# Designing a nanobody against a DUF3024 domain protein

A tryptophan ends the chain of the target, a DUF3024 domain-containing protein from Actinomycetes, and lies in a site that mixes nonpolar loop residues with arginines and acidic side chains.

Target sequence: MAAVSTPEIHVRRIASYCAGRVPNHLRDQVQVVHNVRGSAVTIIETRPPWDGSDGEWTRRPIAQLRYDRRRWRLWWPDRRNRWHAVDAPAAHSPDPLLEILDDPTRAPFW

Starting nanobody sequence: QVQLVETGGGLVQPGGSLRLSCTASGFLFGLYNLTWYRQAPGKQRELVAVIGAYNGRTNYTDSVRGRFTISRDNTKNMVYLQMNSLKPEDTAVYYCNVPRGDSWGQGTQVTVSS

Folding the sequences together gives this model.
Amino acid sequence: MAAVSTPEIHVRRIASYCAGRVPNHLRDQVQVVHNVRGSAVTIIETRPPWDGSDGEWTRRPIAQLRYDRRRWRLWWPDRRNRWHAVDAPAAHSPDPLLEILDDPTRAPFW
Amino acid sequence: QVQLVETGGGLVQPGGSLRLSCTASGFLFGLYNLTWYRQAPGKQRELVAVIGAYNGRTNYTDSVRGRFTISRDNTKNMVYLQMNSLKPEDTAVYYCNVPRGDSWGQGTQVTVSS
């Protein structure tokens, strides 16, 4: 089994982005989290149940960063959660891709 | 759930100005990009301006660039559209919108006529 080797410092940067996305006073209404699976890191928006119950929070994918051959690429989900590549160069770190996520002309999912 | 209420529309002569406001009852206001769209009778709804949630970046459709300015005040849950040098072709119902949601307000009518 070959280990998938996403750099830990890069994953922590993505985690920091997620943690800083939601102002503190809104964290009981929405959170942004990340999920690592293989060489992919998915950014997910979660919200509590509509009725205020203790049920599972809903999960909506926002974006996915995929690591391959020491480069990151950005993907977005369509309404049926099929992934599509963003038209952007591969990056050595997550930051250029996270900047695209916050660009309202490139990443409309915020 | 975000509710969006647009105000500030009206009748104005060509060359005039209006300032549109959009109030979001929206504990989530600071998370989302906000847009202004407009729809003239018999035409498709078109993007006018967008402002980013995180970094405040703006963009505009070409026909309004230099004349319209979008801004936001997260402390008041407000987004604004300052419209200067208005032309008859700006006549439309203007809507603010959250792109990730399906939330639309009722819109506010802007009429530019001599």

All structures here are computer models, and every effect on binding is predicted from them rather than measured. Numbering runs sequentially along each chain, without an antibody scheme.

At the start, the binder's CDR1 loop meets target Arg21, Val22, Gln29, Val30, Glu45, Arg47, Pro104 and the terminal Trp110. CDR2 lies mainly along target Asp102 to Thr105, and CDR3 reaches target Arg60, Phe109 and Trp110. Each mutant is made from, and compared with, the best design so far, called the template.

Mutant 1. Q: What do Y32R in CDR1 and N55S in CDR2 do? A: Predicted affinity falls. Binder Tyr32 hydrogen-bonds to target Glu45 and Arg47 and rests against Trp110, whereas binder Asn55 only grazes target Asp102. The mutant has no reliable pose. Losing a ring that serves both polar and aromatic neighbours is a plausible cause, though the substitutions are not separated.

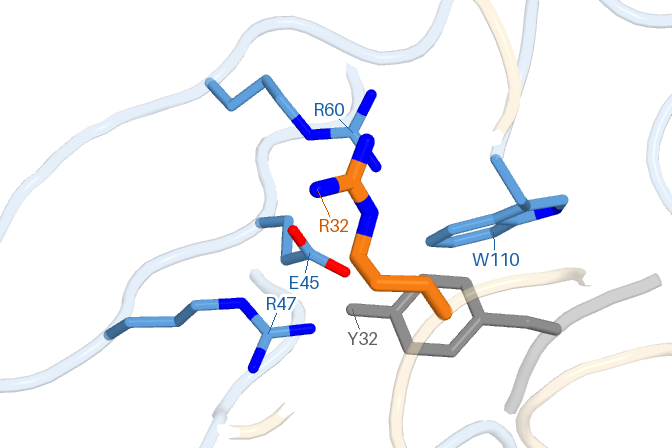
Y32R near target Glu45, Arg47, Arg60 and Trp110, with the old side chain gray, the new one orange and the target's residues blue. Here and below, any dashes link polar atoms that lie close in one sampled model; the text follows the consensus of the predictions, so the two can differ.

Mutant 2. Q: How does A53H in CDR2 fare with R100K in CDR3? A: The pair comes out behind in the prediction. Binder Ala53 hardly meets target Arg21, but binder Arg100 lies against target Arg60, Phe109 and Trp110 and hydrogen-bonds to the Phe109 backbone. Lysine keeps the charge without arginine's flat, branched tip, and histidine adds bulk. With the new pose uncertain, either could be responsible.

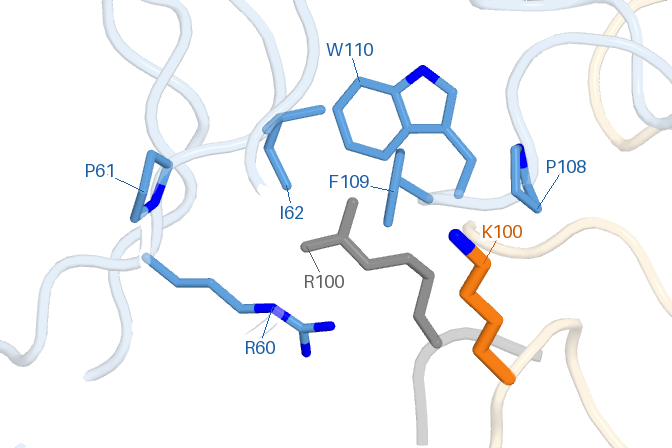
R100K laid onto the earlier design's pose, near target Arg60, Phe109 and Trp110.

Mutant 3. Q: What follows from F27S in CDR1 and R57D in CDR2? A: Predicted binding is reduced, and no dependable pose emerges. Binder Arg57 forms a salt bridge with target Asp103, which aspartate would probably repel. Binder Phe27 has no steady target contact, though its loss might affect the loop's shape.

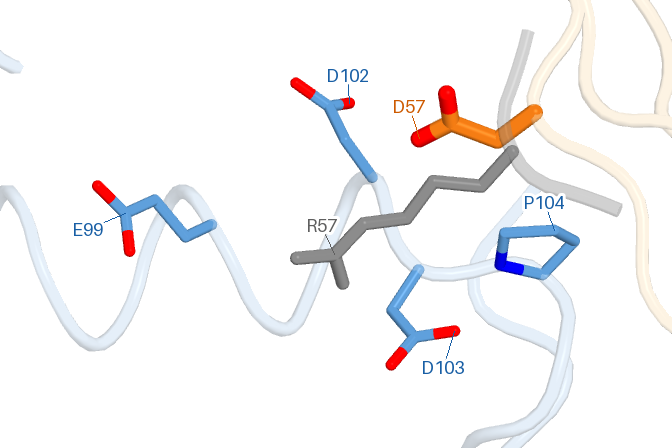
R57D near target Asp102, Asp103 and Pro104.

Mutant 4. Q: What about L28E in CDR1 with Y54I in CDR2? A: Predicted affinity rises sharply, and this becomes the template. Binder Leu28 touches target Gln29 and Val30; its replacement, Glu28, lies against target Leu26 and Val30 and forms a salt bridge with Arg47. Glutamate seems to suit this spot by offering both a nonpolar stem and a charged tip. Binder Ile54 keeps the tyrosine's contact with target Asp102 but, in this model, not Arg21. Binder Leu31 also shifts from target Val30 to Leu26, and binder Pro99 reaches target Trp110. Neither substitution can be credited alone.

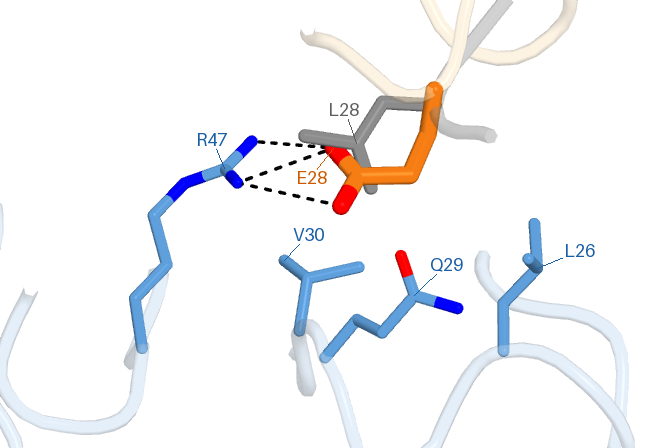
L28E among target Leu26, Gln29, Val30 and Arg47.

Mutant 5. Q: What happens with E28V and Y32E, both in CDR1? A: The mutant is far inferior by the score. Valine cannot keep binder Glu28's salt bridge to target Arg47, and glutamate replaces binder Tyr32, which hydrogen-bonds to target Glu45 and Arg47. The new acid may repel Glu45, but there is no trustworthy pose to confirm it.

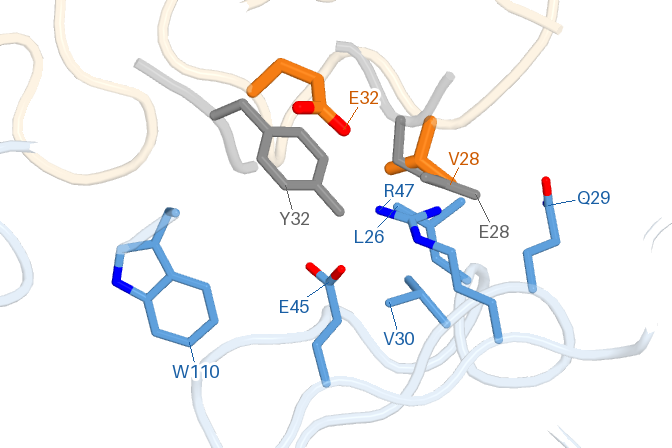
E28V and Y32E near target Leu26, Val30, Glu45, Arg47 and Trp110.

Mutant 6. Q: What does G52F do in CDR2? A: It is predicted to diminish binding greatly. Binder Gly52 just brushes target Pro104, and the mutant cannot be placed with confidence. A phenyl ring may crowd this spot, or the loop may need glycine's flexibility.

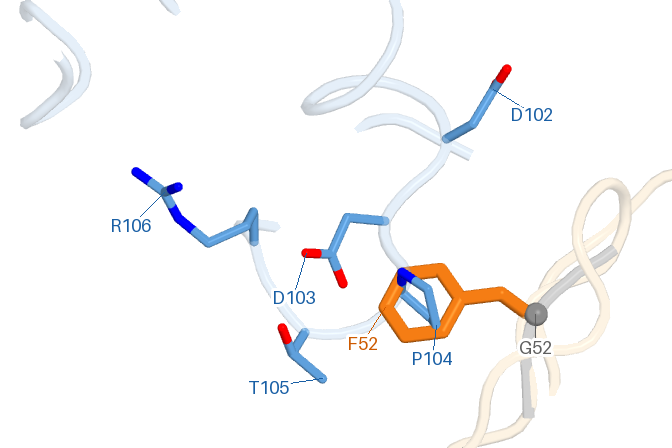
G52F laid onto the earlier design's pose, beside target Asp102 to Arg106.

Mutant 7. Q: And G52M, at the same position? A: Predicted affinity again falls steeply, without a settled pose. Methionine is more pliable than phenylalanine, so the shared result suggests that a large side chain of either shape fits poorly here, near target Pro104.

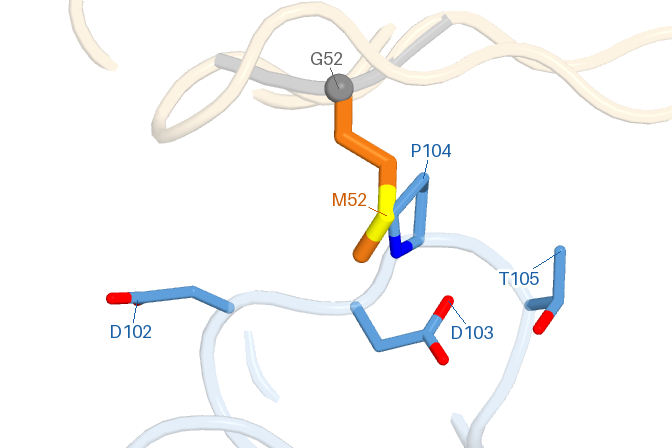
G52M laid onto the earlier design's pose, beside target Asp102 to Thr105.

Mutant 8. Q: How do Y32K and R100L fare together? A: Predicted binding is reduced. Binder Lys32 trades tyrosine's hydrogen bonds for a salt bridge with target Glu45, but brings positive charge close to target Arg47 and Arg60. Binder Arg100, which in this template pairs with target Glu45 and leans on Arg47, becomes a leucine that scarcely reaches either. The new salt bridge apparently does not cover these costs.

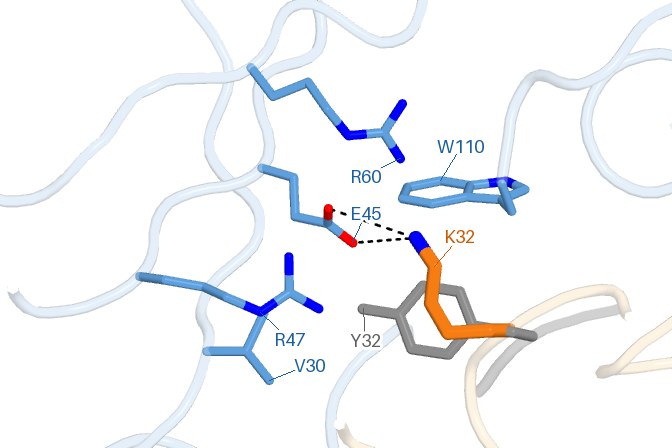
Y32K near target Glu45, Arg47, Arg60 and Trp110.

Mutant 9. Q: What is the effect of N33A in CDR1? A: The mutant comes out behind in the prediction. Binder Asn33 nestles against target Pro104 and Trp110 and hydrogen-bonds to the Trp110 backbone. Alanine only skims both, and binder Ile54 loses contact with target Asp102. Asparagine's reach and polar amide therefore seem useful here.

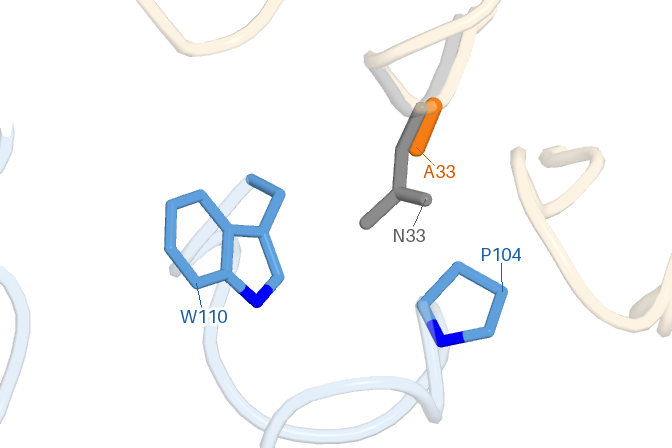
N33A beside target Pro104 and Trp110.

Mutant 10. Q: What does L31Y do in CDR1? A: Predicted affinity falls. Binder Leu31 touches target Val22 and Leu26. Tyrosine keeps its backbone hydrogen bond to target Arg21, spreads over Arg21, Val22, Val30, Glu45 and Trp110, and hydrogen-bonds to Glu45. However, binder Tyr32 loses its bond to target Glu45, and binder Asn33 its bond to target Trp110. The larger residue appears to gain contacts at its neighbours' expense.

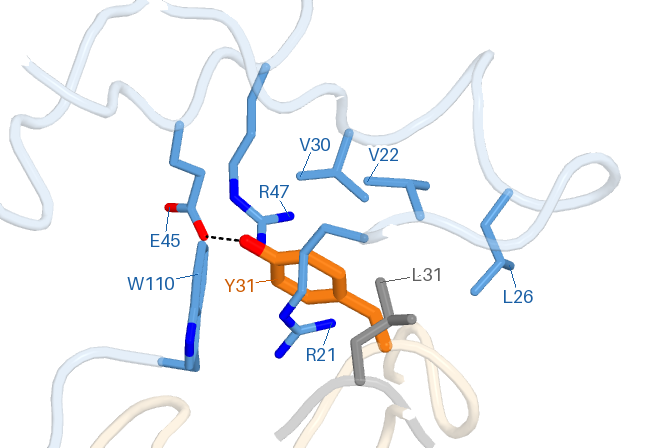
L31Y among target Arg21, Val22, Val30, Glu45 and Trp110.

Mutant 11. Q: How does P99Q in CDR3 fare? A: It is predicted to boost binding greatly, and joins L28E and Y54I in the template. Binder Pro99 rests on target Trp110, whereas Gln99 lies against target Pro104 and Pro108 and hydrogen-bonds to the Pro104 backbone. Glutamine supplies a donor that proline lacks, and may also free the loop: binder Arg100 moves away from the like charge of target Arg47, bonds to the Pro61 backbone and reaches Pro108.

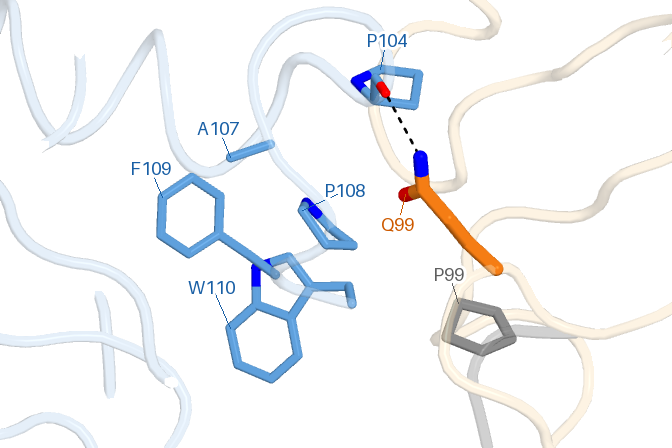
P99Q near target Pro104, Pro108 and Trp110.

Mutant 12. Q: What follows from R100G? A: Predicted binding is strongly reduced, and the pose becomes uncertain. In the template, binder Arg100 hydrogen-bonds to the backbones of target Pro61 and Phe109 and lies along Pro108 and Phe109. Those contacts, which glycine has no side chain to make, seem to outweigh any repulsion from nearby target Arg60.

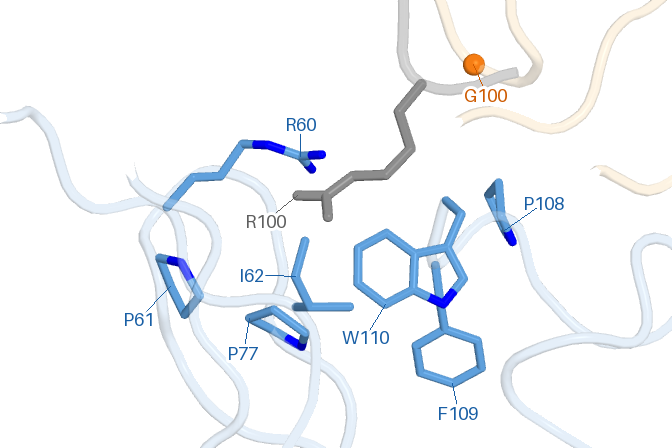
R100G near target Arg60, Pro61, Pro108 and Phe109.

Mutant 13. Q: What happens when E28W accompanies G52M? A: The mutant comes out far behind in the prediction. Binder Trp28 touches target Pro23 and Leu26 but gives up the salt bridge to Arg47. Binder Met52 presses on target Asp102 and Pro104, while binder Arg57 loses its salt bridge to target Asp103 and binder Asn33 leaves target Pro104. The added packing seems a poor exchange for these charge pairs.

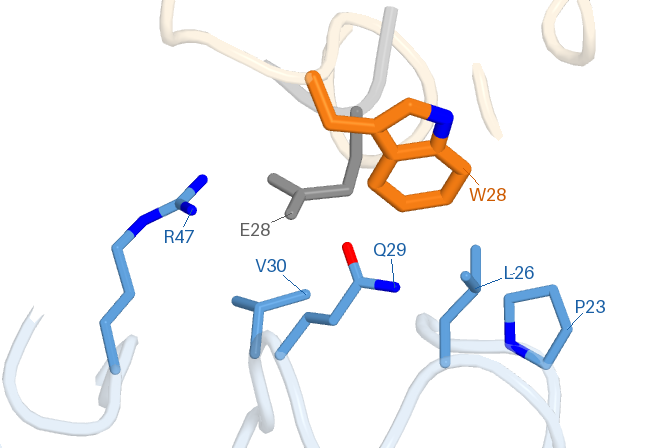
E28W near target Pro23, Leu26, Val30 and Arg47.

Mutant 14. Q: What does I51W do in CDR2? A: Predicted affinity falls sharply. Both side chains have only glancing contact with target Pro104, so local contacts do not explain the result. Binder Glu28 loses its hold on target Val30 and Arg47, which hints at an indirect effect on the loops.

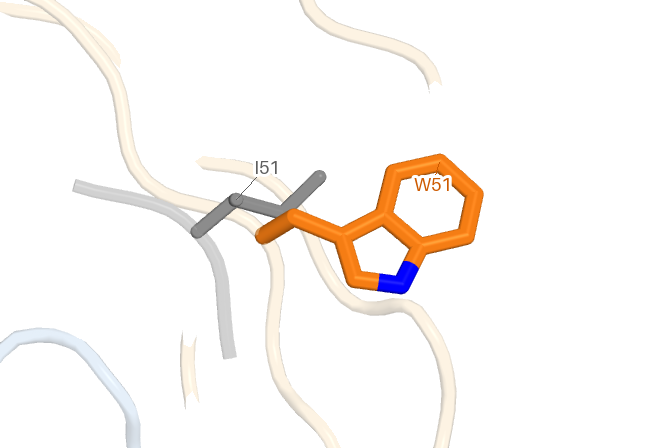
I51W, with no target residue close enough to be drawn.

Mutant 15. Q: How do L31Q and Q99V fare together? A: They are far inferior by the score, and yield no credible pose. Glutamine puts a polar group where binder Leu31 meets target Val22, and valine cannot reproduce binder Gln99's hydrogen bond to target Pro104. Either change could contribute.

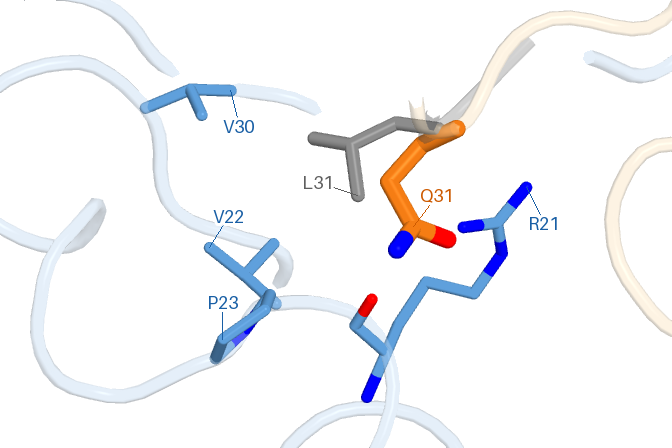
L31Q laid onto the earlier design's pose, near target Arg21, Val22, Pro23 and Val30.

Mutant 16. Q: What is the effect of R100Q? A: Predicted binding is greatly reduced. Binder Gln100 hydrogen-bonds to target Arg60 and the backbones of Pro108 and Phe109, but lacks arginine's bond to Pro61 and its packing against Phe109. Binder Tyr32 also stops leaning on target Glu45. Arginine's length or charge seems to matter more than relief from a like-charged neighbour.

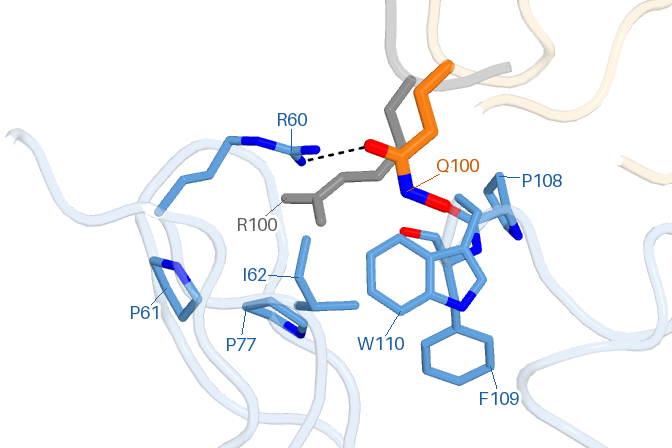
R100Q near target Arg60, Pro61, Pro108 and Phe109.

Mutant 17. Q: What about T58S in CDR2 with D102E in the binder's CDR3? A: Predicted binding is essentially unchanged, and the template stays. Before and after, binder position 58 only grazes target Thr105, and binder position 102 only grazes target Arg79. These conservative substitutions at the rim probably have little to alter.

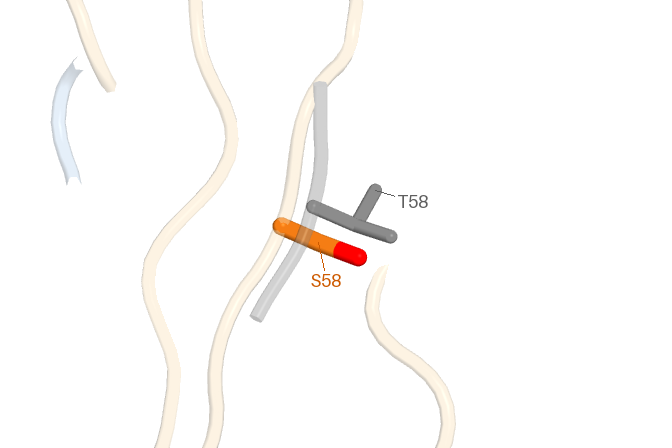
T58S, with no target residue close enough to be drawn.

Mutant 18. Q: What follows from Q99V with R100D? A: Predicted affinity falls steeply. Binder Val99 keeps contact with target Pro108 but loses Pro104. Binder Asp100 finds a salt bridge with target Arg79, in place of arginine's bonds to the Pro61 and Phe109 backbones. The new charge pair apparently cannot replace CDR3's grip on the target backbone.

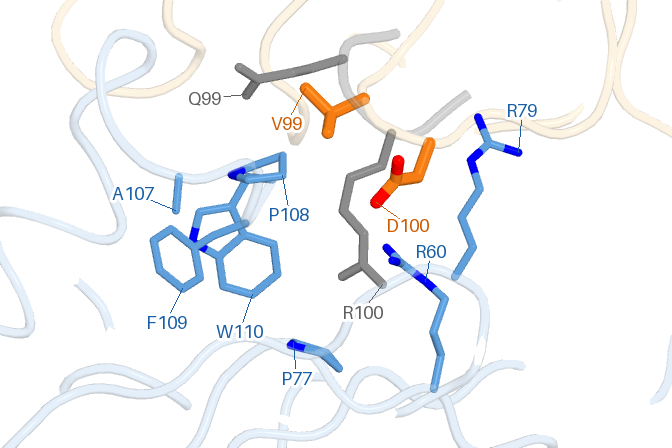
R100D and Q99V near target Arg60, Arg79, Pro108 and Phe109.

Mutant 19. Q: How does L31Q fare with V50Q in CDR2? A: The pair is predicted to diminish binding greatly. The pose shifts: binder residue 31 leaves target Arg21 and Val22 for Leu26, and binder residue 50 leaves target Pro104 for target Trp50. Binder Glu28 loses target Val30 and Arg47, and binder Tyr32 loses target Trp110. Polar amides may suit these nonpolar contacts poorly, though neither substitution is tested alone.

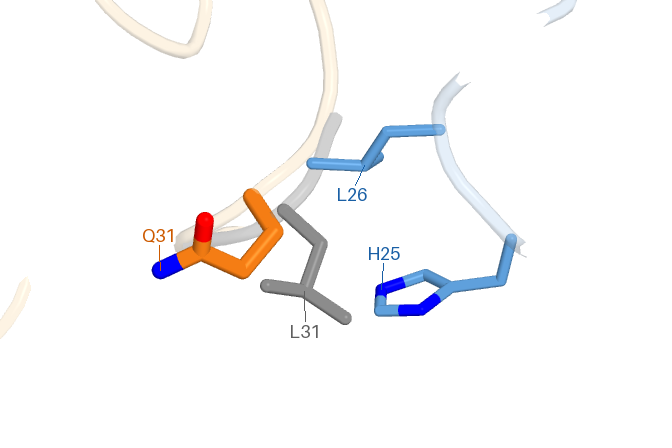
L31Q near target His25 and Leu26, with the old binder laid onto the new pose.

The best design overall is mutant 11, which carries L28E, Y54I and P99Q. It comes out far ahead of the start in the prediction, and its interface is modelled with confidence.

Final nanobody sequence: QVQLVETGGGLVQPGGSLRLSCTASGFEFGLYNLTWYRQAPGKQRELVAVIGAINGRTNYTDSVRGRFTISRDNTKNMVYLQMNSLKPEDTAVYYCNVQRGDSWGQGTQVTVSS

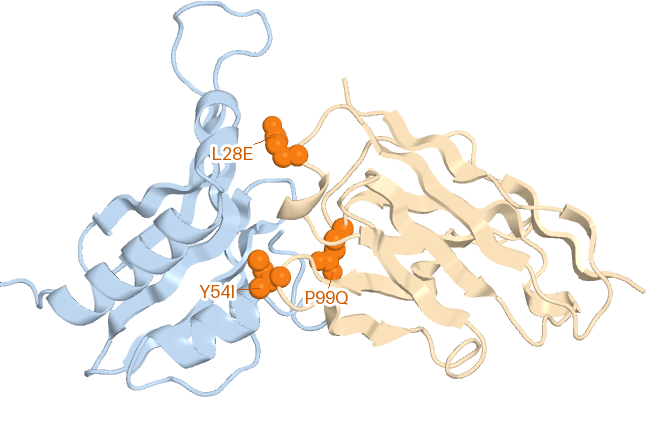
The whole final complex, with the target pale blue, the binder pale orange and the side chains that differ from the start as orange spheres.

In CDR1, the predictions favor a glutamate at position 28 that lies across target Leu26 and Val30 and pairs with Arg47. They also favor keeping binder Leu31 against target Val22, binder Tyr32 bonded to target Glu45 and Arg47, and binder Asn33 bonded to the backbone of target Trp110.

In CDR2, the favored design places nonpolar Val50 on target Pro104, Ile54 against target Arg21 and Asp102, and positive Arg57 opposite target Asp103, although none of these is tested alone. In CDR3, the predictions favor long hydrogen-bond donors that reach the target's backbone: binder Gln99 for target Pro104, and binder Arg100 for target Pro61 and Phe109.

The predictions argue against added bulk at binder positions 31, 51 and 52, against replacing Arg100 and, from paired substitutions only, against a charge at position 32 or an acid at 57. On this target, they generally favor new contacts that leave the neighbouring salt bridges and hydrogen bonds in place.